The surface this binder covers on RecX, a regulatory protein from Atribacterota, is mostly helical and rich in lysine and arginine, with hydrophobic and acidic side chains set among them. The binder is a helical miniprotein of 80 residues. All structures and binding effects here are computed, not measured, and may be mistaken.

The RecX target: MGKELSEQEIGKIISEDKTTRGKEYLLRLLSRRIYSRYEISGKLKNKGYPEKIIANLIFWLENNNYINDEFFAEMWTQFRLKNKPIGKYRLNQELRIKGIKKEIIQKVIDKTYNEIDEITLARNLIEKKIESSKIKNIKIDPKKIYNFLLRRGFSGEVSKNIYNELNNKNTVTSDK

The starting binder: SIEEKLEKLLENPTPEGAEKFFKEVNKAGIYTSDEKEDHGEEVLDAAKSYSAEEKVELLRAMNKHGVGVEIYIEKYEPQL

The predicted pose of the binder on its target:
Amino acid sequence: MGKELSEQEIGKIISEDKTTRGKEYLLRLLSRRIYSRYEISGKLKNKGYPEKIIANLIFWLENNNYINDEFFAEMWTQFRLKNKPIGKYRLNQELRIKGIKKEIIQKVIDKTYNEIDEITLARNLIEKKIESSKIKNIKIDPKKIYNFLLRRGFSGEVSKNIYNELNNKNTVTSDK
Amino acid sequence: SIEEKLEKLLENPTPEGAEKFFKEVNKAGIYTSDEKEDHGEEVLDAAKSYSAEEKVELLRAMNKHGVGVEIYIEKYEPQL
Repeated sequence: MGKELSEQEIGKIISEDKTTRGKEYLLRLLSRRIYSRYEISGKLKNKGYPEKIIANLIFWLENNNYINDEFFAEMWTQFRLKNKPIGKYRLNQELRIKGIKKEIIQKVIDKTYNEIDEITLARNLIEKKIESSKIKNIKIDPKKIYNFLLRRGFSGEVSKNIYNELNNKNTVTSDK
Repeated sequence: SIEEKLEKLLENPTPEGAEKFFKEVNKAGIYTSDEKEDHGEEVLDAAKSYSAEEKVELLRAMNKHGVGVEIYIEKYEPQL
């Protein structure tokens, strides 16, 4: 008579197989870019991994320094400010979407906007936008600039200051 | 004009309208990637009262044409 594996023995084999395949999958992902803990968790859930295996895989990744949310937040911030200048409210929103803990977000924001004057950043951004509009022969409405700055996550105070600067200058005409 | 077409889209943002608009923008080559992202964000803001499902449909239509709104899909898709 052939032997049968116990229910416990089968469960262990299946769990070890899923864990091994999970590690291979995760290492392939991480070879291409960095990920937050939250992003990795979501990818594993979408592949149907059980919660216990997800926790084990996350623990393994963190113990081997394959993921680190503080490092992720720093790199995300550097990338965003280099390629698309944003205010502190937008950076907070983006990092929250990436699942970064509030304490880490606050540290990154404090460091970043202590080094970079937010109003100077907004002013430079608008100067570039005005220059681009002149080249394209597109008129800029100061109210649209105010709303644009709010969407970019600049404070109401910063956005109002830039709006007032535009209204006191003869560099932008009505779009109508 | 392209600006008039954008304003019309903002009055009633639909996946079909957004797709048509950004397809035309891409063909004309008049917006940078940053500008497309900004206008995509305007479209999303105009749809702020939409359900998460409706927002995701709108965002996916724009993302298909390179508008750069992936982070907003990441925001709303888990709510579905």

Each design makes replacements in the parent sequence, meaning the best binder so far.

Does E74→F make this a weaker binder of RecX? No, predicted binding is about the same. In binder helix 5, E74 pairs with the target's K98 but sits near its like-charged E39. Phenylalanine instead rests against target Y38, E39, I97 and K98, apparently an even trade. The parent sequence keeps E74.

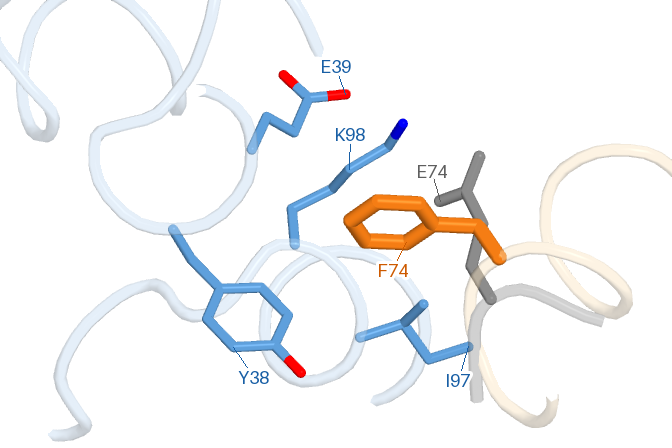
E74→F beside target Y38, E39, I97 and K98, with the old side chain gray, the new one orange and target residues blue. These views use one predicted model apiece and draw its polar contacts as dashes; only those that persist from model to model count as bonds in the text.

Would you expect D38→Y + Y72→F to destabilise the complex? Yes, it is predicted to be greatly destabilised. The parent's D38, in helix 3, forms salt bridges with target K84 and R152, while its Y72 hydrogen-bonds to target R90. Losing either the charge or the hydroxyl could matter, but the new binder cannot be placed reliably.

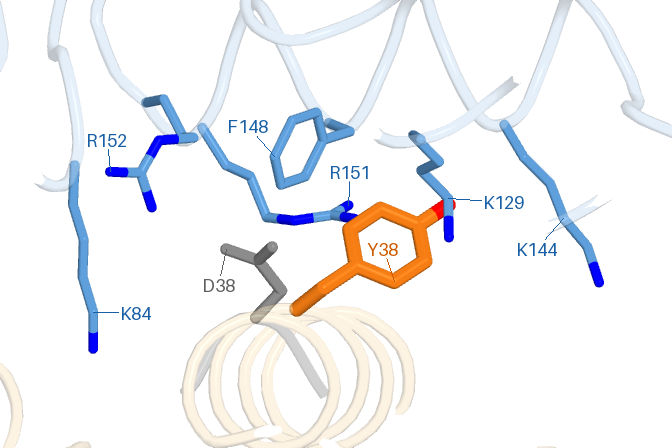
D38→Y among target K84, F148, R151 and R152.

After E37→Q + I71→M, does the binder hold RecX more or less avidly? Less avidly, the prediction suggests. In helix 3, E37 pairs with target R80, K84 and R90, whereas neutral glutamine only grazes the last two. Methionine preserves I71's packing from helix 5 onto target W76, E94 and I97, so the lost charge is the likelier cause.

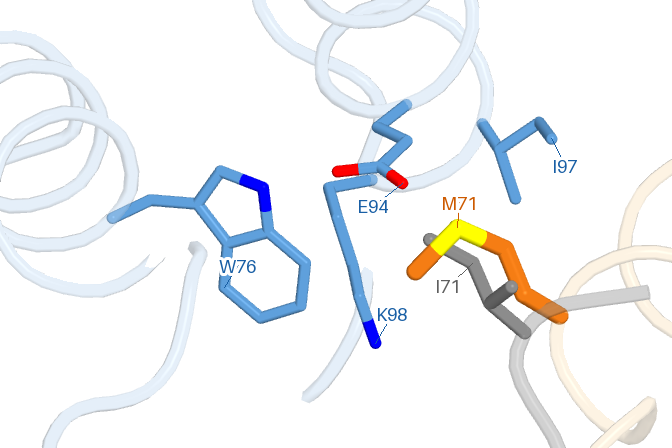
I71→M against target W76, E94, I97 and K98.

Does D34→P + I71→M weaken binding? Yes, predicted binding is far weaker, with no dependable bound structure. Proline removes the acid that pairs with target R152 and may distort binder helix 3, though its effect cannot be separated from the methionine's.

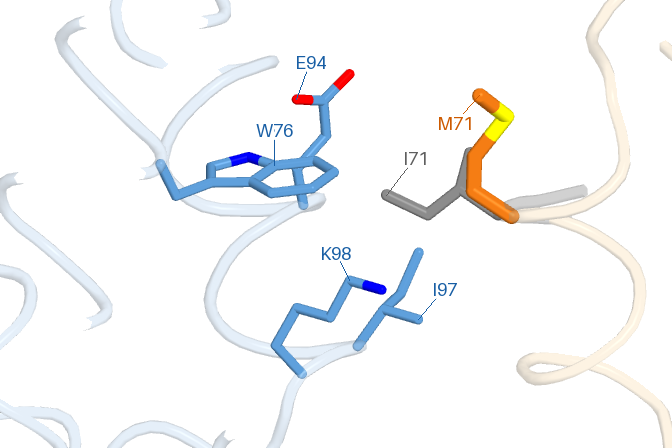
I71→M overlaid on the parent's pose, near target W76, E94 and I97.

Should D38→E + E42→A destabilise the complex? Yes, modelled stability drops. The longer acid at binder position 38 still touches target F148 but pairs with K129 instead of K84 and R152. Further along helix 3, alanine gives up E42's packing and salt bridge with target R151. Either change could be responsible.

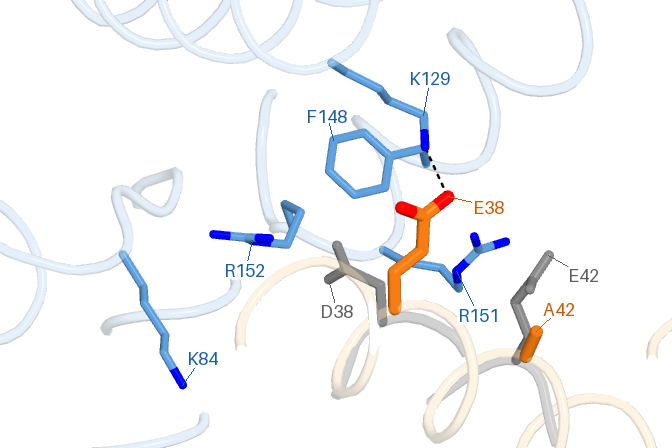
D38→E + E42→A with target K84, K129, F148, R151 and R152.

With E41→P + I71→A, is binding more or less avid? Much less avid, by prediction, and no clear binding arrangement emerges. Proline probably disrupts helix 3 while removing E41's salt bridges to target K84 and R90. Alanine also offers much less surface than isoleucine to the target's W76 and I97.

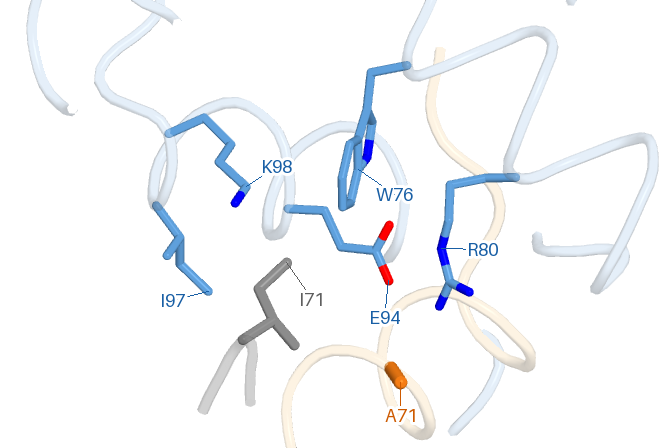
I71→A overlaid on the parent's pose, facing target W76, E94 and I97.

Does E3→L + E7→D make a weaker binder? Yes, far weaker in the calculation, which leaves its position unresolved. In the parent's helix 1, E3 brushes target I138 and E7 pairs with target K144. Aspartate may fall short of that lysine, but such sparse contacts hardly explain so large a loss.

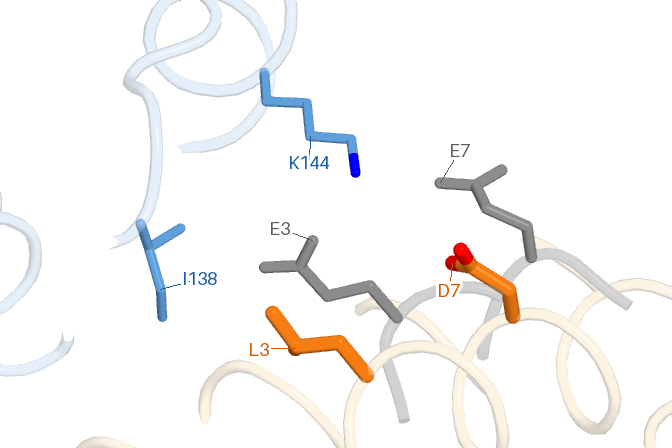
E3→L + E7→D near target I138 and K144.

Would you expect E7→Q + I71→H to make the complex less stable? Yes, computed stability falls sharply, and the docking is uncertain. Glutamine cannot keep the salt bridge to target K144, and a polar histidine ring may suit the target's W76 and I97 less well than isoleucine does.

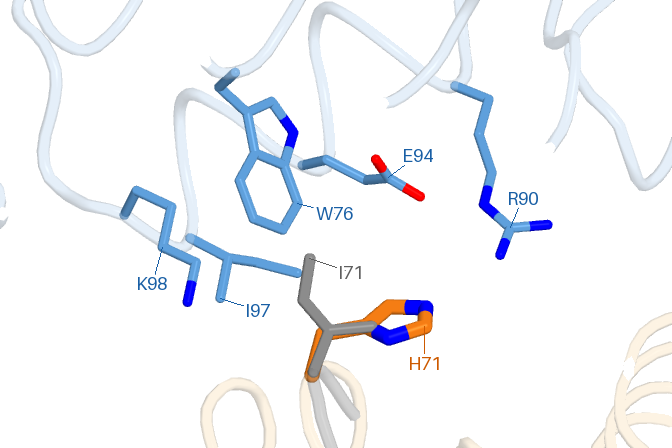
I71→H beside target W76, R90, E94 and I97.

After Y31→M + E42→L, does the binder attach more or less avidly? Far less avidly, according to the prediction, which yields no trustworthy complex. The parent's loop residue Y31 only skims target K136, while its E42 both lies against and pairs with target R151. That lost charge pair is a plausible cause, though not an isolated one.

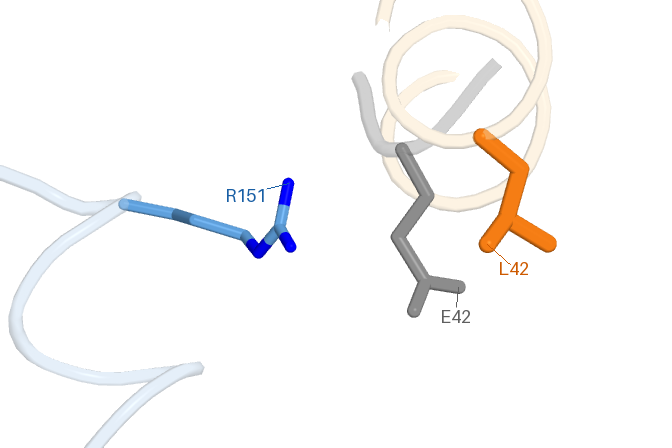
E42→L next to target R151.

Does E35→K weaken the binder's hold? Yes, the predicted hold is much weaker, with no settled placement. In helix 3, E35 hydrogen-bonds to target S132 and pairs with K136. Reversing its charge probably turns attraction to that lysine into repulsion.

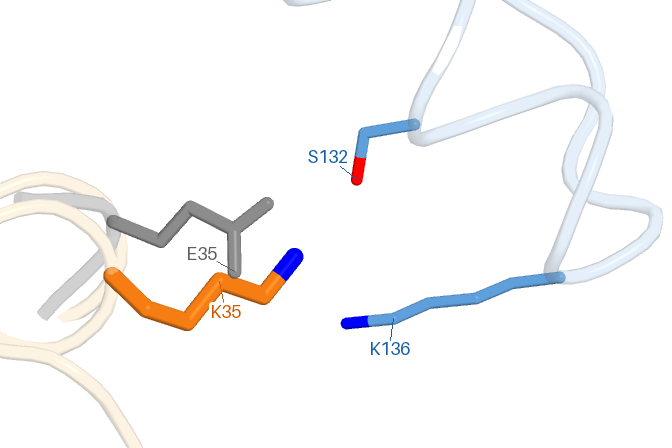
E35→K beside target S132 and K136.

Would I30→V + K75→F destabilise the complex? Yes, severely in the model. The parent's loop residue I30 hydrogen-bonds through its backbone to target K136, and its K75, in helix 5, leans on target I97. The replacements could in principle preserve both contacts, so without a credible bound structure the loss stays unexplained.

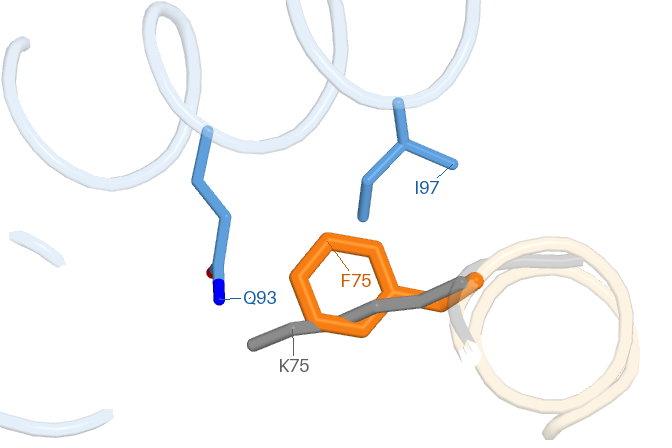
K75→F overlaid on the parent's pose, by target Q93 and I97.

After E37→W + E41→W, is RecX bound more or less avidly? Much less avidly, it is predicted, and in no well-defined orientation. Between them, these helix 3 glutamates pair with target R80, K84 and R90. Two bulky, neutral rings cannot balance those charges and may crowd the site.

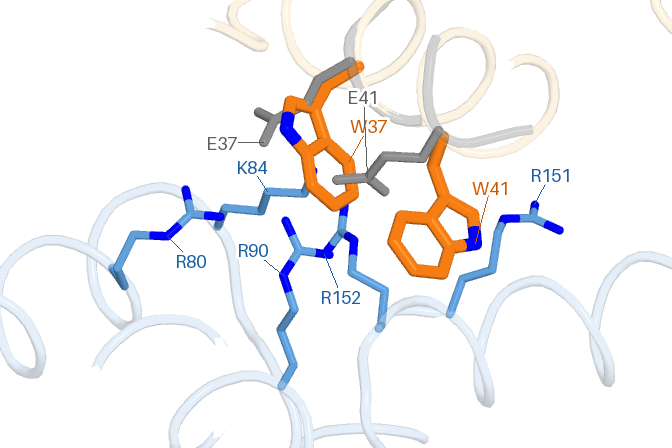
E37→W + E41→W overlaid on the parent's pose, among target R80, K84 and R90.

Does E35→D make this a weaker binder? No, a stronger one is predicted. Aspartate keeps the hydrogen bond to target S132 and the salt bridge to K136, perhaps at a lower cost in flexibility because it is shorter. Nearby, binder I30 and Y31 now nestle against target K136, and binder D38 swaps target R152 for K129. The binder also loses I30's backbone hydrogen bond and E37's packing on target K84, so no single contact explains the gain. This design becomes the parent sequence.

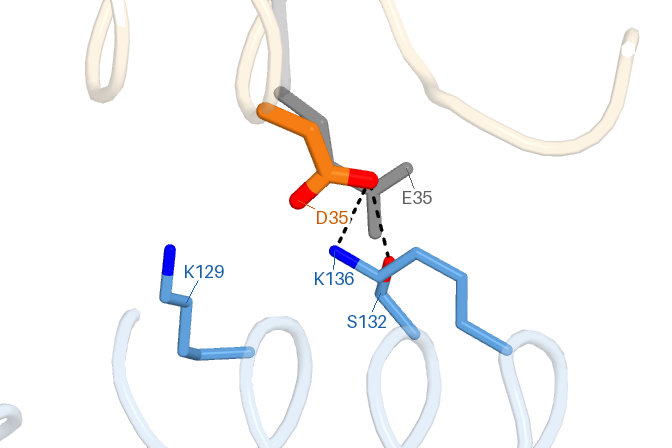
E35→D with target K129, S132 and K136.

Would you expect E41→D + D45→E to destabilise the complex? No, the modelled complex is stabilised. Binder position 41 keeps its salt bridge to target R90 with a shorter acid. One helical turn away, position 45 goes from no lasting contact to a light touch on target R151. The charges may simply be better spaced, though the contacts change little. Both replacements join the parent sequence.

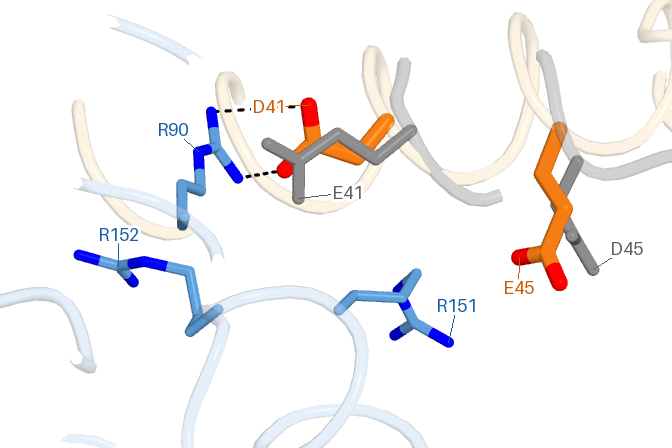
E41→D + D45→E near target R90, R151 and R152.

Following E7→L + Y72→G, is binding more or less avid? Far less avid, as computed, with the binder's placement in doubt. In the current parent, E7 only grazes target K144, and Y72 target R90 and Q93, so lost contacts explain little. Glycine may loosen helix 5.

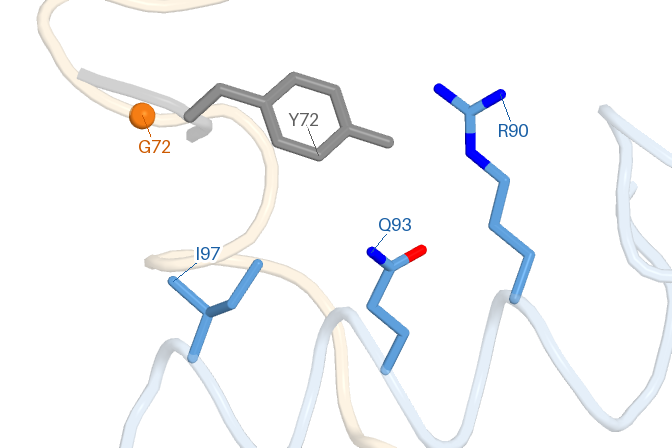
Y72→G overlaid on the parent's pose, near target R90, Q93 and I97.

Does D34→M + A52→V weaken binding to RecX? No, predicted binding is stronger. Methionine gives up D34's salt bridge to target R152 but stays against K84 and reaches the hydrophobic L125 and F148, while binder E37 takes over the pairing with R152. Position 52, in binder helix 4, has no persistent target contact before or after. The new packing is thus the likelier source of the gain, though valine could help the fold. Both are carried forward.

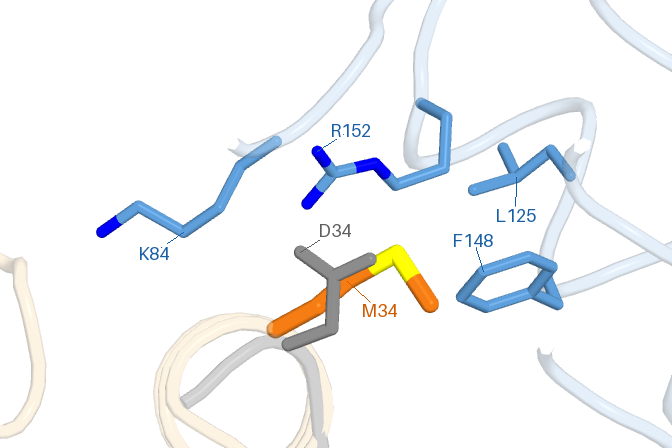
D34→M among target K84, L125, F148 and R152.

Would you expect Y72→L to destabilise the complex? Yes, a large loss of stability is predicted. Tyrosine touches target R90 and Q93 only lightly, and leucine makes no consistent contact. That difference seems too small to explain the result, so the ring may instead support the binder's own shape.

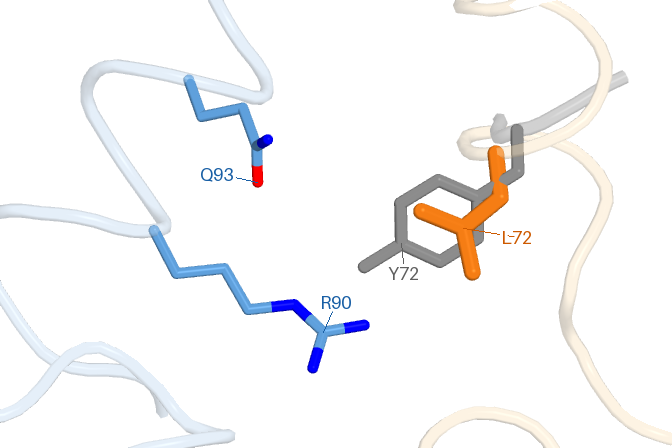
Y72→L beside target R90 and Q93.

The best design overall carries D34→M + E35→D + E41→D + D45→E + A52→V. It has a confidently modelled interface and is predicted to bind far better than the starting binder.

Its sequence: SIEEKLEKLLENPTPEGAEKFFKEVNKAGIYTSMDKEDHGDEVLEAAKSYSVEEKVELLRAMNKHGVGVEIYIEKYEPQL

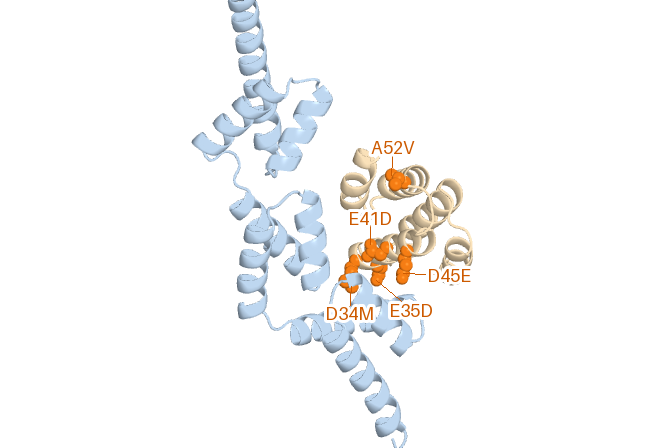
The whole final complex, with RecX pale blue, the binder pale orange and side chains that differ from the start as orange spheres.

Against this target, the predictions favor an acidic helix 3 laid along the basic surface. Binder E37 pairs with target R80, K84, R90 and R152, and binder D38 and E42 with target R151. Short acids suit position 35, facing target S132 and K136, and apparently position 41, facing target R90, where aspartate is tested only alongside E45. Not every salt bridge is needed: the best design puts a flexible hydrophobic side chain at position 34, against target L125 and F148.

In helix 5, the predictions favor keeping isoleucine at 71, against target W76 and I97, although it is never changed alone, and tyrosine at 72 despite its slight contact. Position 74 accepts either glutamate or phenylalanine. They argue against a positive charge at 35 and, on the less direct evidence of paired replacements, against proline in helix 3, changing E7, or stripping the charge from binder positions 37, 38, 41 and 42.